The target is a bacterial ACT domain-containing protein.

Target sequence: MPIHKQLSVFLANRPGLLARVCSVLSESNVNVLALSVHDTVDTAVVRLVLDDPMKGLLLLEREDFHVTEQEVVVLGVDNRPGILARIAQHLGRADINIEYAYCTAGKNQTSGCIVLKTGEPERALECLREFEFG

Starting minibinder sequence: NRSDEAISEEQQQDLIDFARILVDLGNTPREFSAYLIDDDGRLHSSFTVRIDPDDPSRLTPSARVVN

Computed backbone of the complex, before any changes:
């Protein structure tokens, strides 16, 4: 699976704002597939991969959150030792630069996903085809 | 044999290895993170490896449990 939309939500670094973002999405049945939080002293950037990114964007903008969109590569991965190292070796051998990455799993799940931000998403996806499950 | 409410040490090491391999192969990443989400979609815990832009060989791991 493919190139996906990531939403980046810019928050004042105040208690409760992340919880409000999550509540807005869950109350409208938009599922969070992956999430990343990057904090600074004054601000936080919450990155979200959603099952319905268009609906998520509209909901969050309606609530006056500042949201931008980026393309990311999303892969389903087994939650087993060494899978991330093998992914890194493939990306490194192909000389594909990764700006950042994050992975998300549910508490009792044997699988999860990894999200990769790169300037070469098509090359990354082709490089990593053997790690797609389904 | 125990239950954990945080990202396991094994998963933390996997992320450190991921970052180390990319840096050793000449990649210039900024950070990599793992997030554990509960059944409600709420963030439970996280582990982040940051790469120093001035010294990419320096990896700074940090772990957090959110409650």
């Amino acid at each position: 699976m493919p190139i996906h939309k990531q939403l980046s939500v810019f928050l004042a670094n105040r208690p409760g704002l992340l919880a409000r973002v999550c509540s807005v999405l869950s109350e409208s049945n938009v599922n969070v597939l992956a999430l990343s939080v990057h904090d600074t002293v004054d601000t936080a950037v919450v990155r979200l991969v959603l099952d319905d990114p268009m609906k998520g964007l509209l909901l969050l903008e309606r609530e006056d959150f500042h949201v931008t969109e980026q393309e990311v590569v999303v892969l389903g991965v087994d939650n087993r030792p060494g899978i991330l190292a093998r992914i890194a070796q493939h990306l490194g051998r192909a000389d594909i630069n990764i700006e950042y990455a994050y992975c998300t799993a549910g508490k009792n799940q044997t699988s999860g996903c990894i999200v990769l931000k790169t300037g070469e998403p098509e090359r990354a996806l082709e490089c990593l085809r053997e790690f797609e499950f389904g | 044999n125990r239950s954990d409410e945080a990202i396991s040490e094994e998963q933390q090491q996997d992320l450190i290895d991921f970052a180390r391999i990319l840096v050793d192969l000449g990649n210039t990443p900024r950070e990599f993170s793992a997030y554990l989400i509960d059944d409600d979609g709420r963030l439970h815990s996280s582990f982040t490896v940051r790469i120093d832009p001035d010294d990419p060989s320096r990896l700074t791991p940090s772990a957090r449990v959110v409650n």

All structures and binding effects described here are computed rather than measured.

## Mutant 1: Leu22→Met

Leu22, in the binder's first helix, rests against target Ala88. Is the interaction with the target likely to be reinforced by Leu22→Met?

Prediction: No, it is likely left as is. Methionine keeps the Ala88 contact and reaches target Leu91 and Ile98, while binder Arg30 loses its backbone hydrogen bond to target Glu99. Gains and losses may cancel, and the starting design remains the running best.

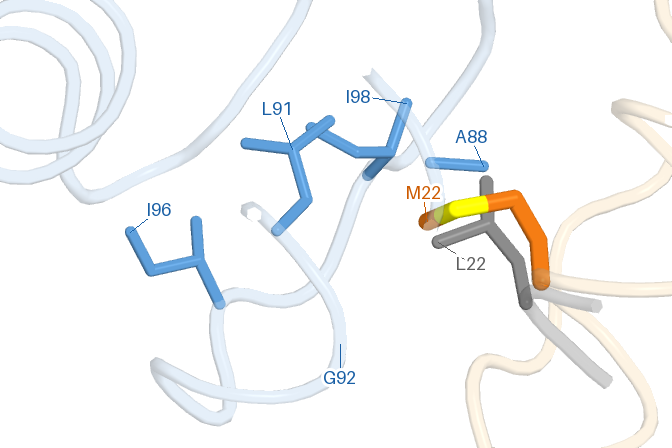
Leu22→Met, with the old side chain gray, the new one orange, and target residues including Ala88, Leu91 and Ile98 blue. The close-ups each come from a single predicted structure, whose polar contacts are dashed; the description keeps to bonds found in a majority of the models.

## Mutant 2: Phe18→Trp

Phe18, in the same binder helix, sits among target Leu84, Ile87, Ala88, Ala101 and Ile114. Is Phe18→Trp expected to be a gain-of-affinity substitution?

Prediction: No, it reduces predicted affinity, and Phe18 stays. The mutant cannot be placed reliably on the target, so its contacts are unknown. The larger indole ring may be too much for this hydrophobic pocket.

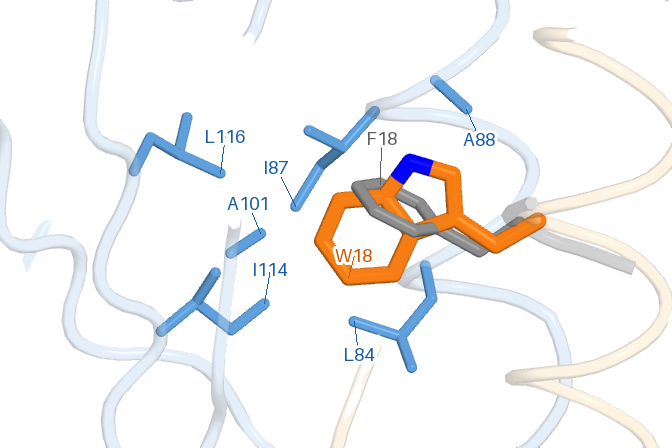
Phe18→Trp beside target Leu84, Ile87, Ala88, Ala101 and Ile114.

## Mutant 3: Phe18→Tyr

Phe18→Tyr adds a hydroxyl to the binder ring that contacts target Leu84, Ile87 and their nonpolar neighbors. Is this mutant expected to retain less affinity than the running best?

Prediction: Yes, it is computed to retain less and is set aside. Its binding geometry is uncertain, but burying a hydroxyl without a hydrogen-bond partner would plausibly be costly.

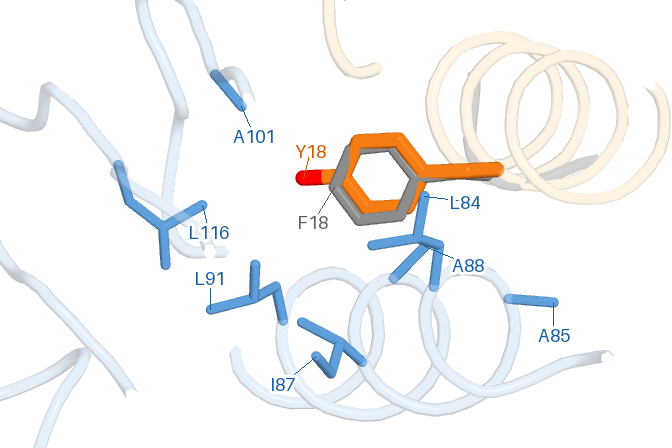
Phe18→Tyr among target residues including Leu84, Ile87, Ala88 and Leu91.

## Mutant 4: His44→Asp

His44, on the binder's second strand, makes no lasting contact with the target. Should His44→Asp be labelled gain, loss or neutral for predicted binding?

Prediction: Neutral, so the running best stands. Aspartate finds no steady partner either, which probably explains why the added negative charge matters little.

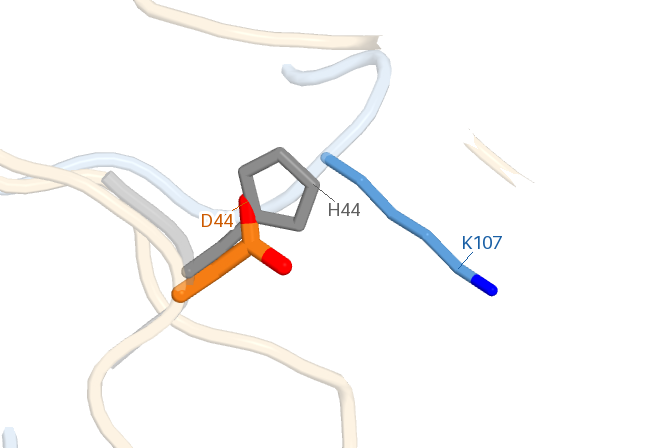
His44→Asp shown with target Lys107.

## Mutant 5: Phe18→Glu

Phe18→Glu puts an acid in place of the binder ring lodged between target Leu84, Ala101 and Ile114. Weaker or stronger: the modelled binding of this mutant?

Prediction: Weaker, and the substitution is dropped. No dependable bound structure emerges. Glutamate presumably gives up the ring's packing and pays to move a charge out of water into nonpolar surroundings.

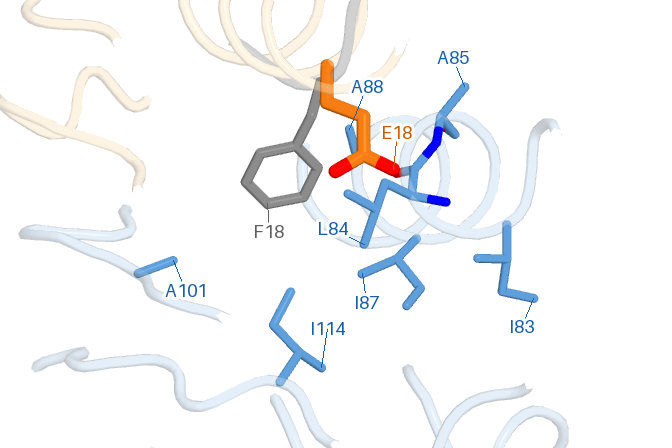
Phe18→Glu laid onto the earlier design's pose, with target Leu84, Ile87, Ala88, Ala101 and Ile114.

## Mutant 6: Leu15→Phe

Leu15, in the binder's first helix, only grazes target Leu84. Is Leu15→Phe likely to reinforce the interaction?

Prediction: No, binding likely stays about the same, and Leu15 is retained. The ring packs against target Leu84 and Cys103, but the salt bridge from binder Arg30 to target Glu99 disappears, as does the contact of binder Phe32 with target Tyr100. These losses may offset the extra packing.

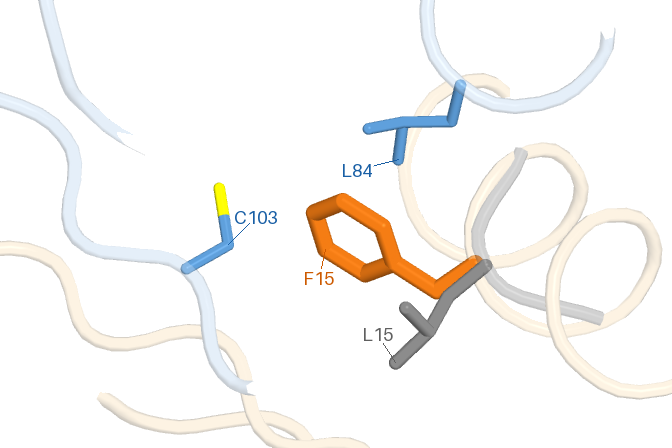
Leu15→Phe next to target Leu84 and Cys103.

## Mutant 7: Asp14→Val

Asp14, also in the binder's first helix, brushes target Arg80, Pro81, Gly82 and Leu84. Is Asp14→Val predicted to be a gain-of-affinity substitution?

Prediction: No, computed affinity is essentially unchanged, so Asp14 stays. Valine settles against Leu84, while binder Phe18 loses touch with target Ala101 and binder Arg30 loses its salt bridge. The binder seems to trade contacts without a net benefit.

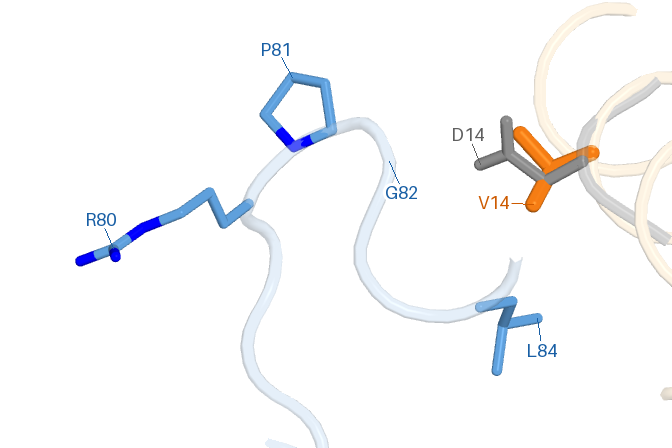
Asp14→Val with target Arg80, Pro81, Gly82 and Leu84.

## Mutant 8: Thr28→Ser

Thr28, in the loop after the binder's first helix, hydrogen-bonds to target Asn97 through both backbone and side chain. Does the Thr28→Ser mutant retain less predicted affinity than the running best?

Prediction: No, it retains about the same and is not carried forward. Serine keeps only the backbone bond, and binder Arg30 again loses its salt bridge to target Glu99. Neither lost interaction appears to contribute much.

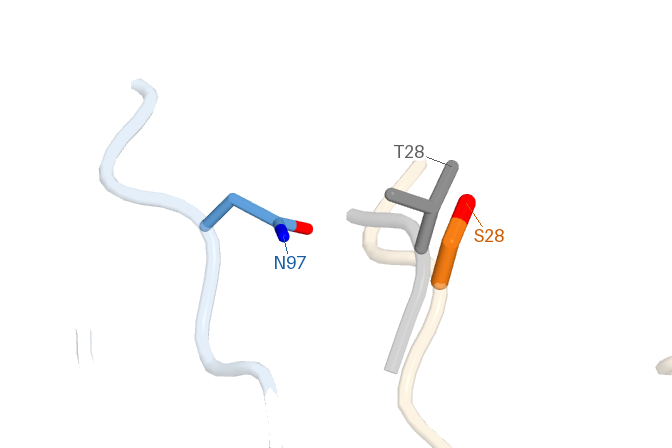
Thr28→Ser beside target Asn97.

## Mutant 9: Tyr35→Asn

Tyr35, on the binder's first strand, lies against target Leu35, Ser36 and Tyr102 and hydrogen-bonds to Ser36 and the backbone of target Val37. Its own backbone pairs with target Cys103 and Ala105. Is Tyr35→Asn a gain, a loss or neutral for modelled binding?

Prediction: A large gain, and this mutant becomes the running best. Asparagine preserves the strand pairing, and its side chain hydrogen-bonds to the backbones of target Leu35 and Cys103. Binder Arg42 also comes into contact with target Cys22. The short amide probably ties two target segments to the binder at a spot where the bulky ring fits less comfortably.

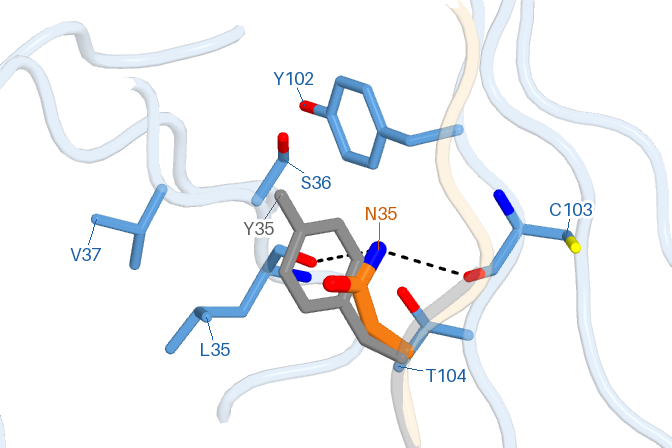
Tyr35→Asn with target Leu35, Ser36, Val37, Tyr102 and Cys103.

## Mutant 10: Thr28→Ser

With Asn35 now in the binder, its loop residue Thr28 still bonds to target Asn97 through backbone and side chain. Weaker or stronger: predicted binding with Thr28→Ser in this background?

Prediction: Neither, and Thr28 remains. Once more only the backbone bond survives, supporting the idea that the side-chain bond is dispensable.

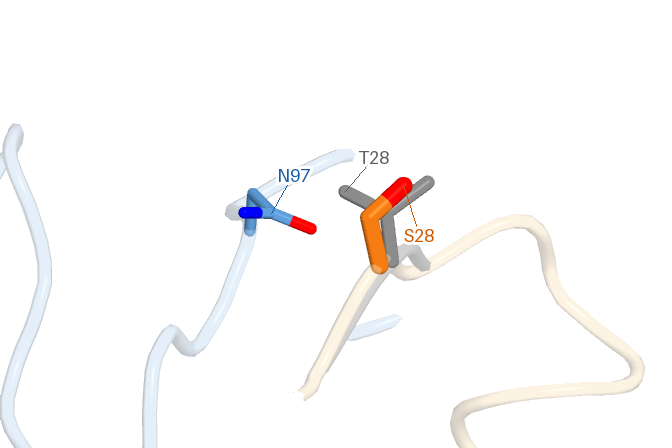
Thr28→Ser and target Asn97 in close-up.

## Mutant 11: Gln11→Glu

Gln11, in the binder's first helix, has only marginal contact with target Asn79 in the running best. Is the interaction likely to be reinforced by Gln11→Glu?

Prediction: No, it is likely left much as it is, and Gln11 stays. Glutamate hydrogen-bonds to Asn79, and binder Asp14 gains a bond to the backbone of target Gly82. Such bonds may do little more than replace those made with water.

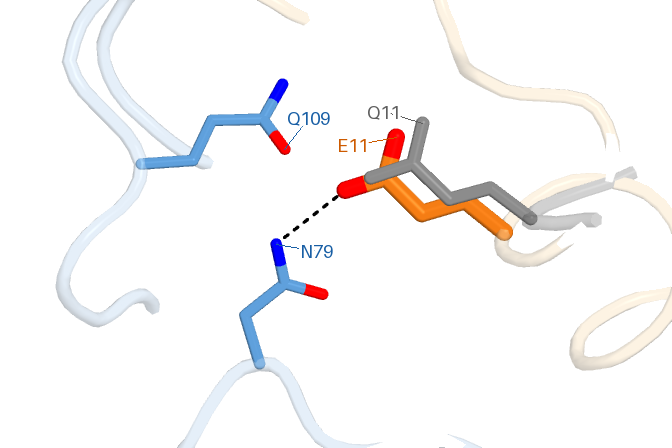
Gln11→Glu with target Asn79 and Gln109.

## Mutant 12: His44→Leu

His44, on the binder's second strand, still lacks a steady partner on the target. Is His44→Leu expected to be a gain-of-affinity substitution?

Prediction: Yes, computed affinity improves greatly, and Leu44 joins Asn35 in the running best. Leucine packs against target Lys107, which also gains a salt bridge with binder Glu5. Lysine has a long hydrocarbon stem beneath its charged tip. Leucine probably covers that stem, something aspartate at this position is ill suited to do despite its complementary charge.

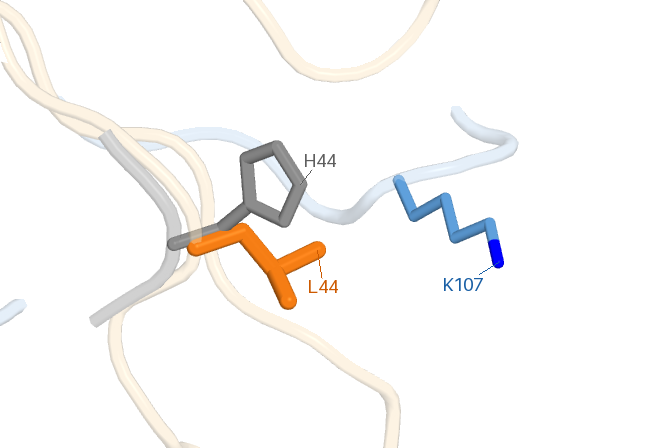
His44→Leu shown with target Lys107.

## Mutant 13: Ile37→Phe

Ile37, on the binder's first strand, contacts target Val32 and Thr104, and its backbone pairs with target Ala105 and Lys107. Is the Ile37→Phe mutant expected to retain less affinity than the running best?

Prediction: Yes, it is predicted to retain less, so Ile37 stays. Phenylalanine keeps both side-chain contacts and adds target Leu35, but the backbone bonds vanish, and binder Glu5 and Leu44 both lose hold of Lys107. The larger ring likely pries this end of the strand away.

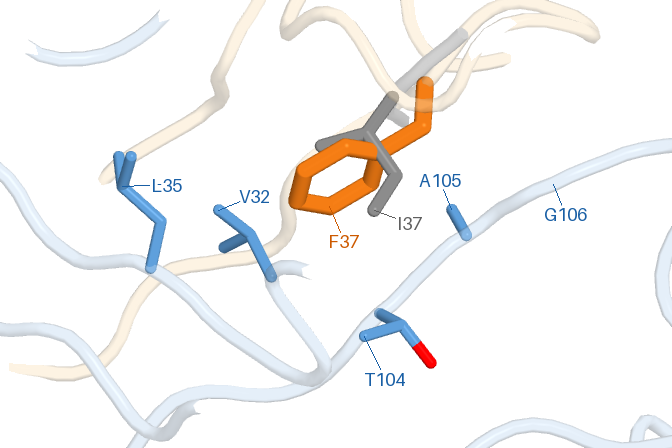
Ile37→Phe among target Val32, Leu35, Thr104, Ala105 and Gly106.

## Mutant 14: Asn35→Leu

On the binder's first strand, the Asn35 side chain bonds to the backbones of target Leu35 and Cys103 and touches target Ser36. Which label fits the predicted binding of Asn35→Leu: gain, loss or neutral?

Prediction: Loss, and a large one, so Asn35 is kept. The new leucine maintains strand pairing and lies against target Leu35 and Ser36, but it cannot make the amide's hydrogen bonds. Binder Glu31 also loses its bond to target His38. Since leucine and asparagine are similar in size, asparagine's advantage over tyrosine probably depends on well-placed polar groups and not just on reduced bulk.

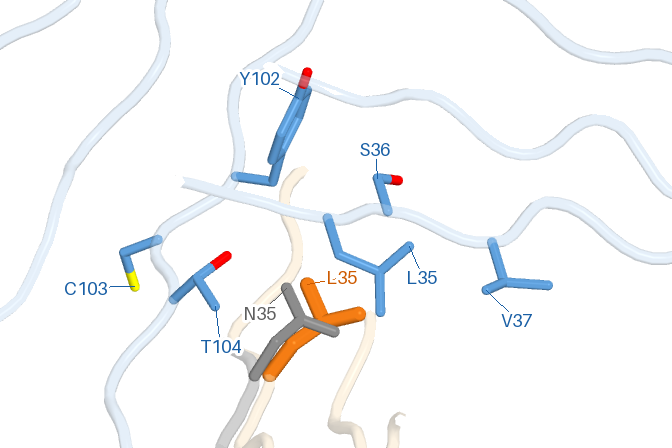
Binder Asn35→Leu with target Leu35, Ser36, Val37, Tyr102 and Cys103.

## Mutant 15: Leu25→Ala

Leu25, late in the binder's first helix, leans on target Gly92. Weaker or stronger: the computed binding with Leu25→Ala?

Prediction: Neither, and the running best is unchanged. Alanine still reaches Gly92, with a few contacts shifting elsewhere. Glycine permits a close approach, so a methyl group may be enough here.

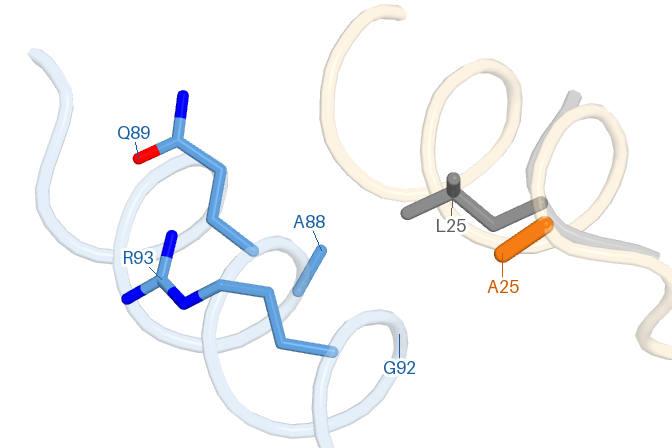
Leu25→Ala facing target Ala88, Gln89, Gly92 and Arg93.

## Mutant 16: Phe32→Val

Phe32, on the binder's first strand, packs against target Tyr100 and Ala101. Is Phe32→Val likely to reinforce the interaction?

Prediction: Yes, it is likely reinforced, and Val32 enters the running best. Valine only skims Ala101, while binder Asn27 gains packing against target Ile98. These contacts do not readily explain the improvement. One possibility is that β-branched valine, which favors strand conformations, steadies the pairing strand.

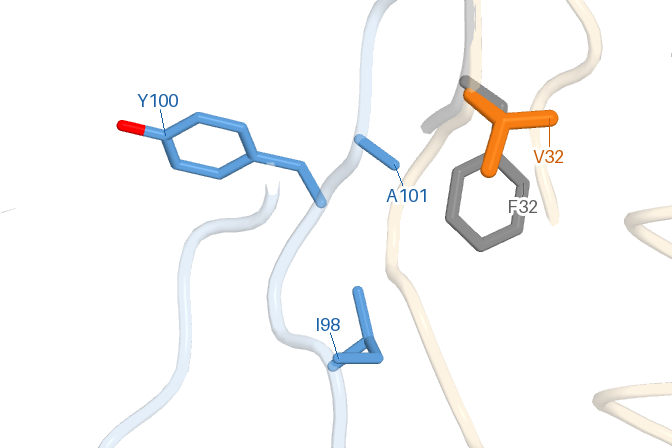
Phe32→Val beside target Ile98, Tyr100 and Ala101.

## Mutant 17: Thr28→Tyr

In the running best, binder loop residue Thr28 bonds to target Asn97 through its backbone alone. Does the Thr28→Tyr mutant retain less predicted affinity?

Prediction: No, it retains about the same and is not adopted. Tyrosine loses that bond and makes only glancing contact with target Asn97 and Ile98, suggesting that little depends on this position.

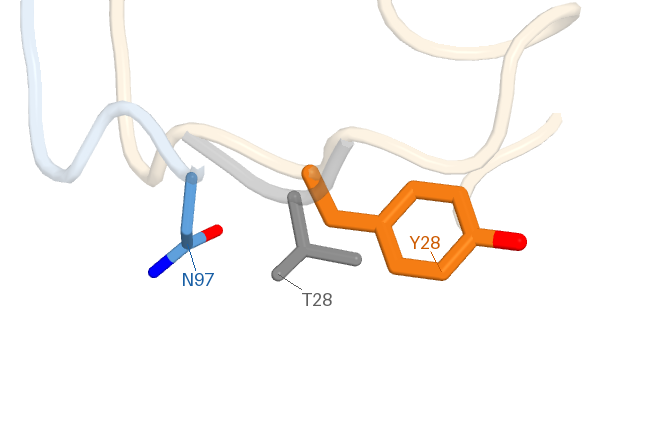
Thr28→Tyr near target Asn97.

## What the predictions favor

The best design overall carries Phe32→Val + Tyr35→Asn + His44→Leu and is predicted to bind far better than the starting design.

Its sequence: NRSDEAISEEQQQDLIDFARILVDLGNTPREVSANLIDDDGRLLSSFTVRIDPDDPSRLTPSARVVN

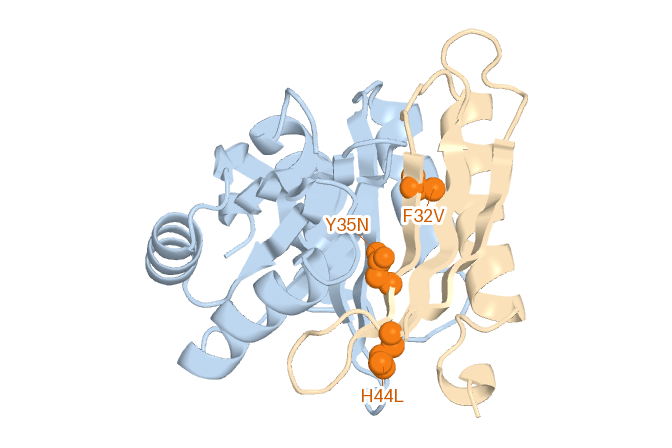
The whole final complex, with the target pale blue, the binder pale orange, and binder side chains Val32, Asn35 and Leu44 as orange spheres.

The predictions favor a binder whose backbone, from Arg30 to Ile37, pairs with target residues Glu99 to Lys107, while a helix covers the hydrophobic surface around target Leu84 and Ala88. On that helix, position 18 is best served by phenylalanine, with tryptophan, tyrosine and glutamate all faring worse.

Along the binder's pairing strand, they favor valine over phenylalanine at 32, asparagine at 35 to hydrogen-bond with the target backbone, and isoleucine at 37 to pack without disturbing the pairing. On the next strand, leucine at 44 supplies a nonpolar partner for target Lys107.

The substitutions tried at binder positions 11, 14, 15, 22, 25 and 28 leave predicted binding about the same, even when they add contacts. The changes to avoid are a larger or more polar side chain at 18, a purely hydrophobic or bulky one at 35, and a ring at 37 that gains packing at the expense of backbone hydrogen bonds.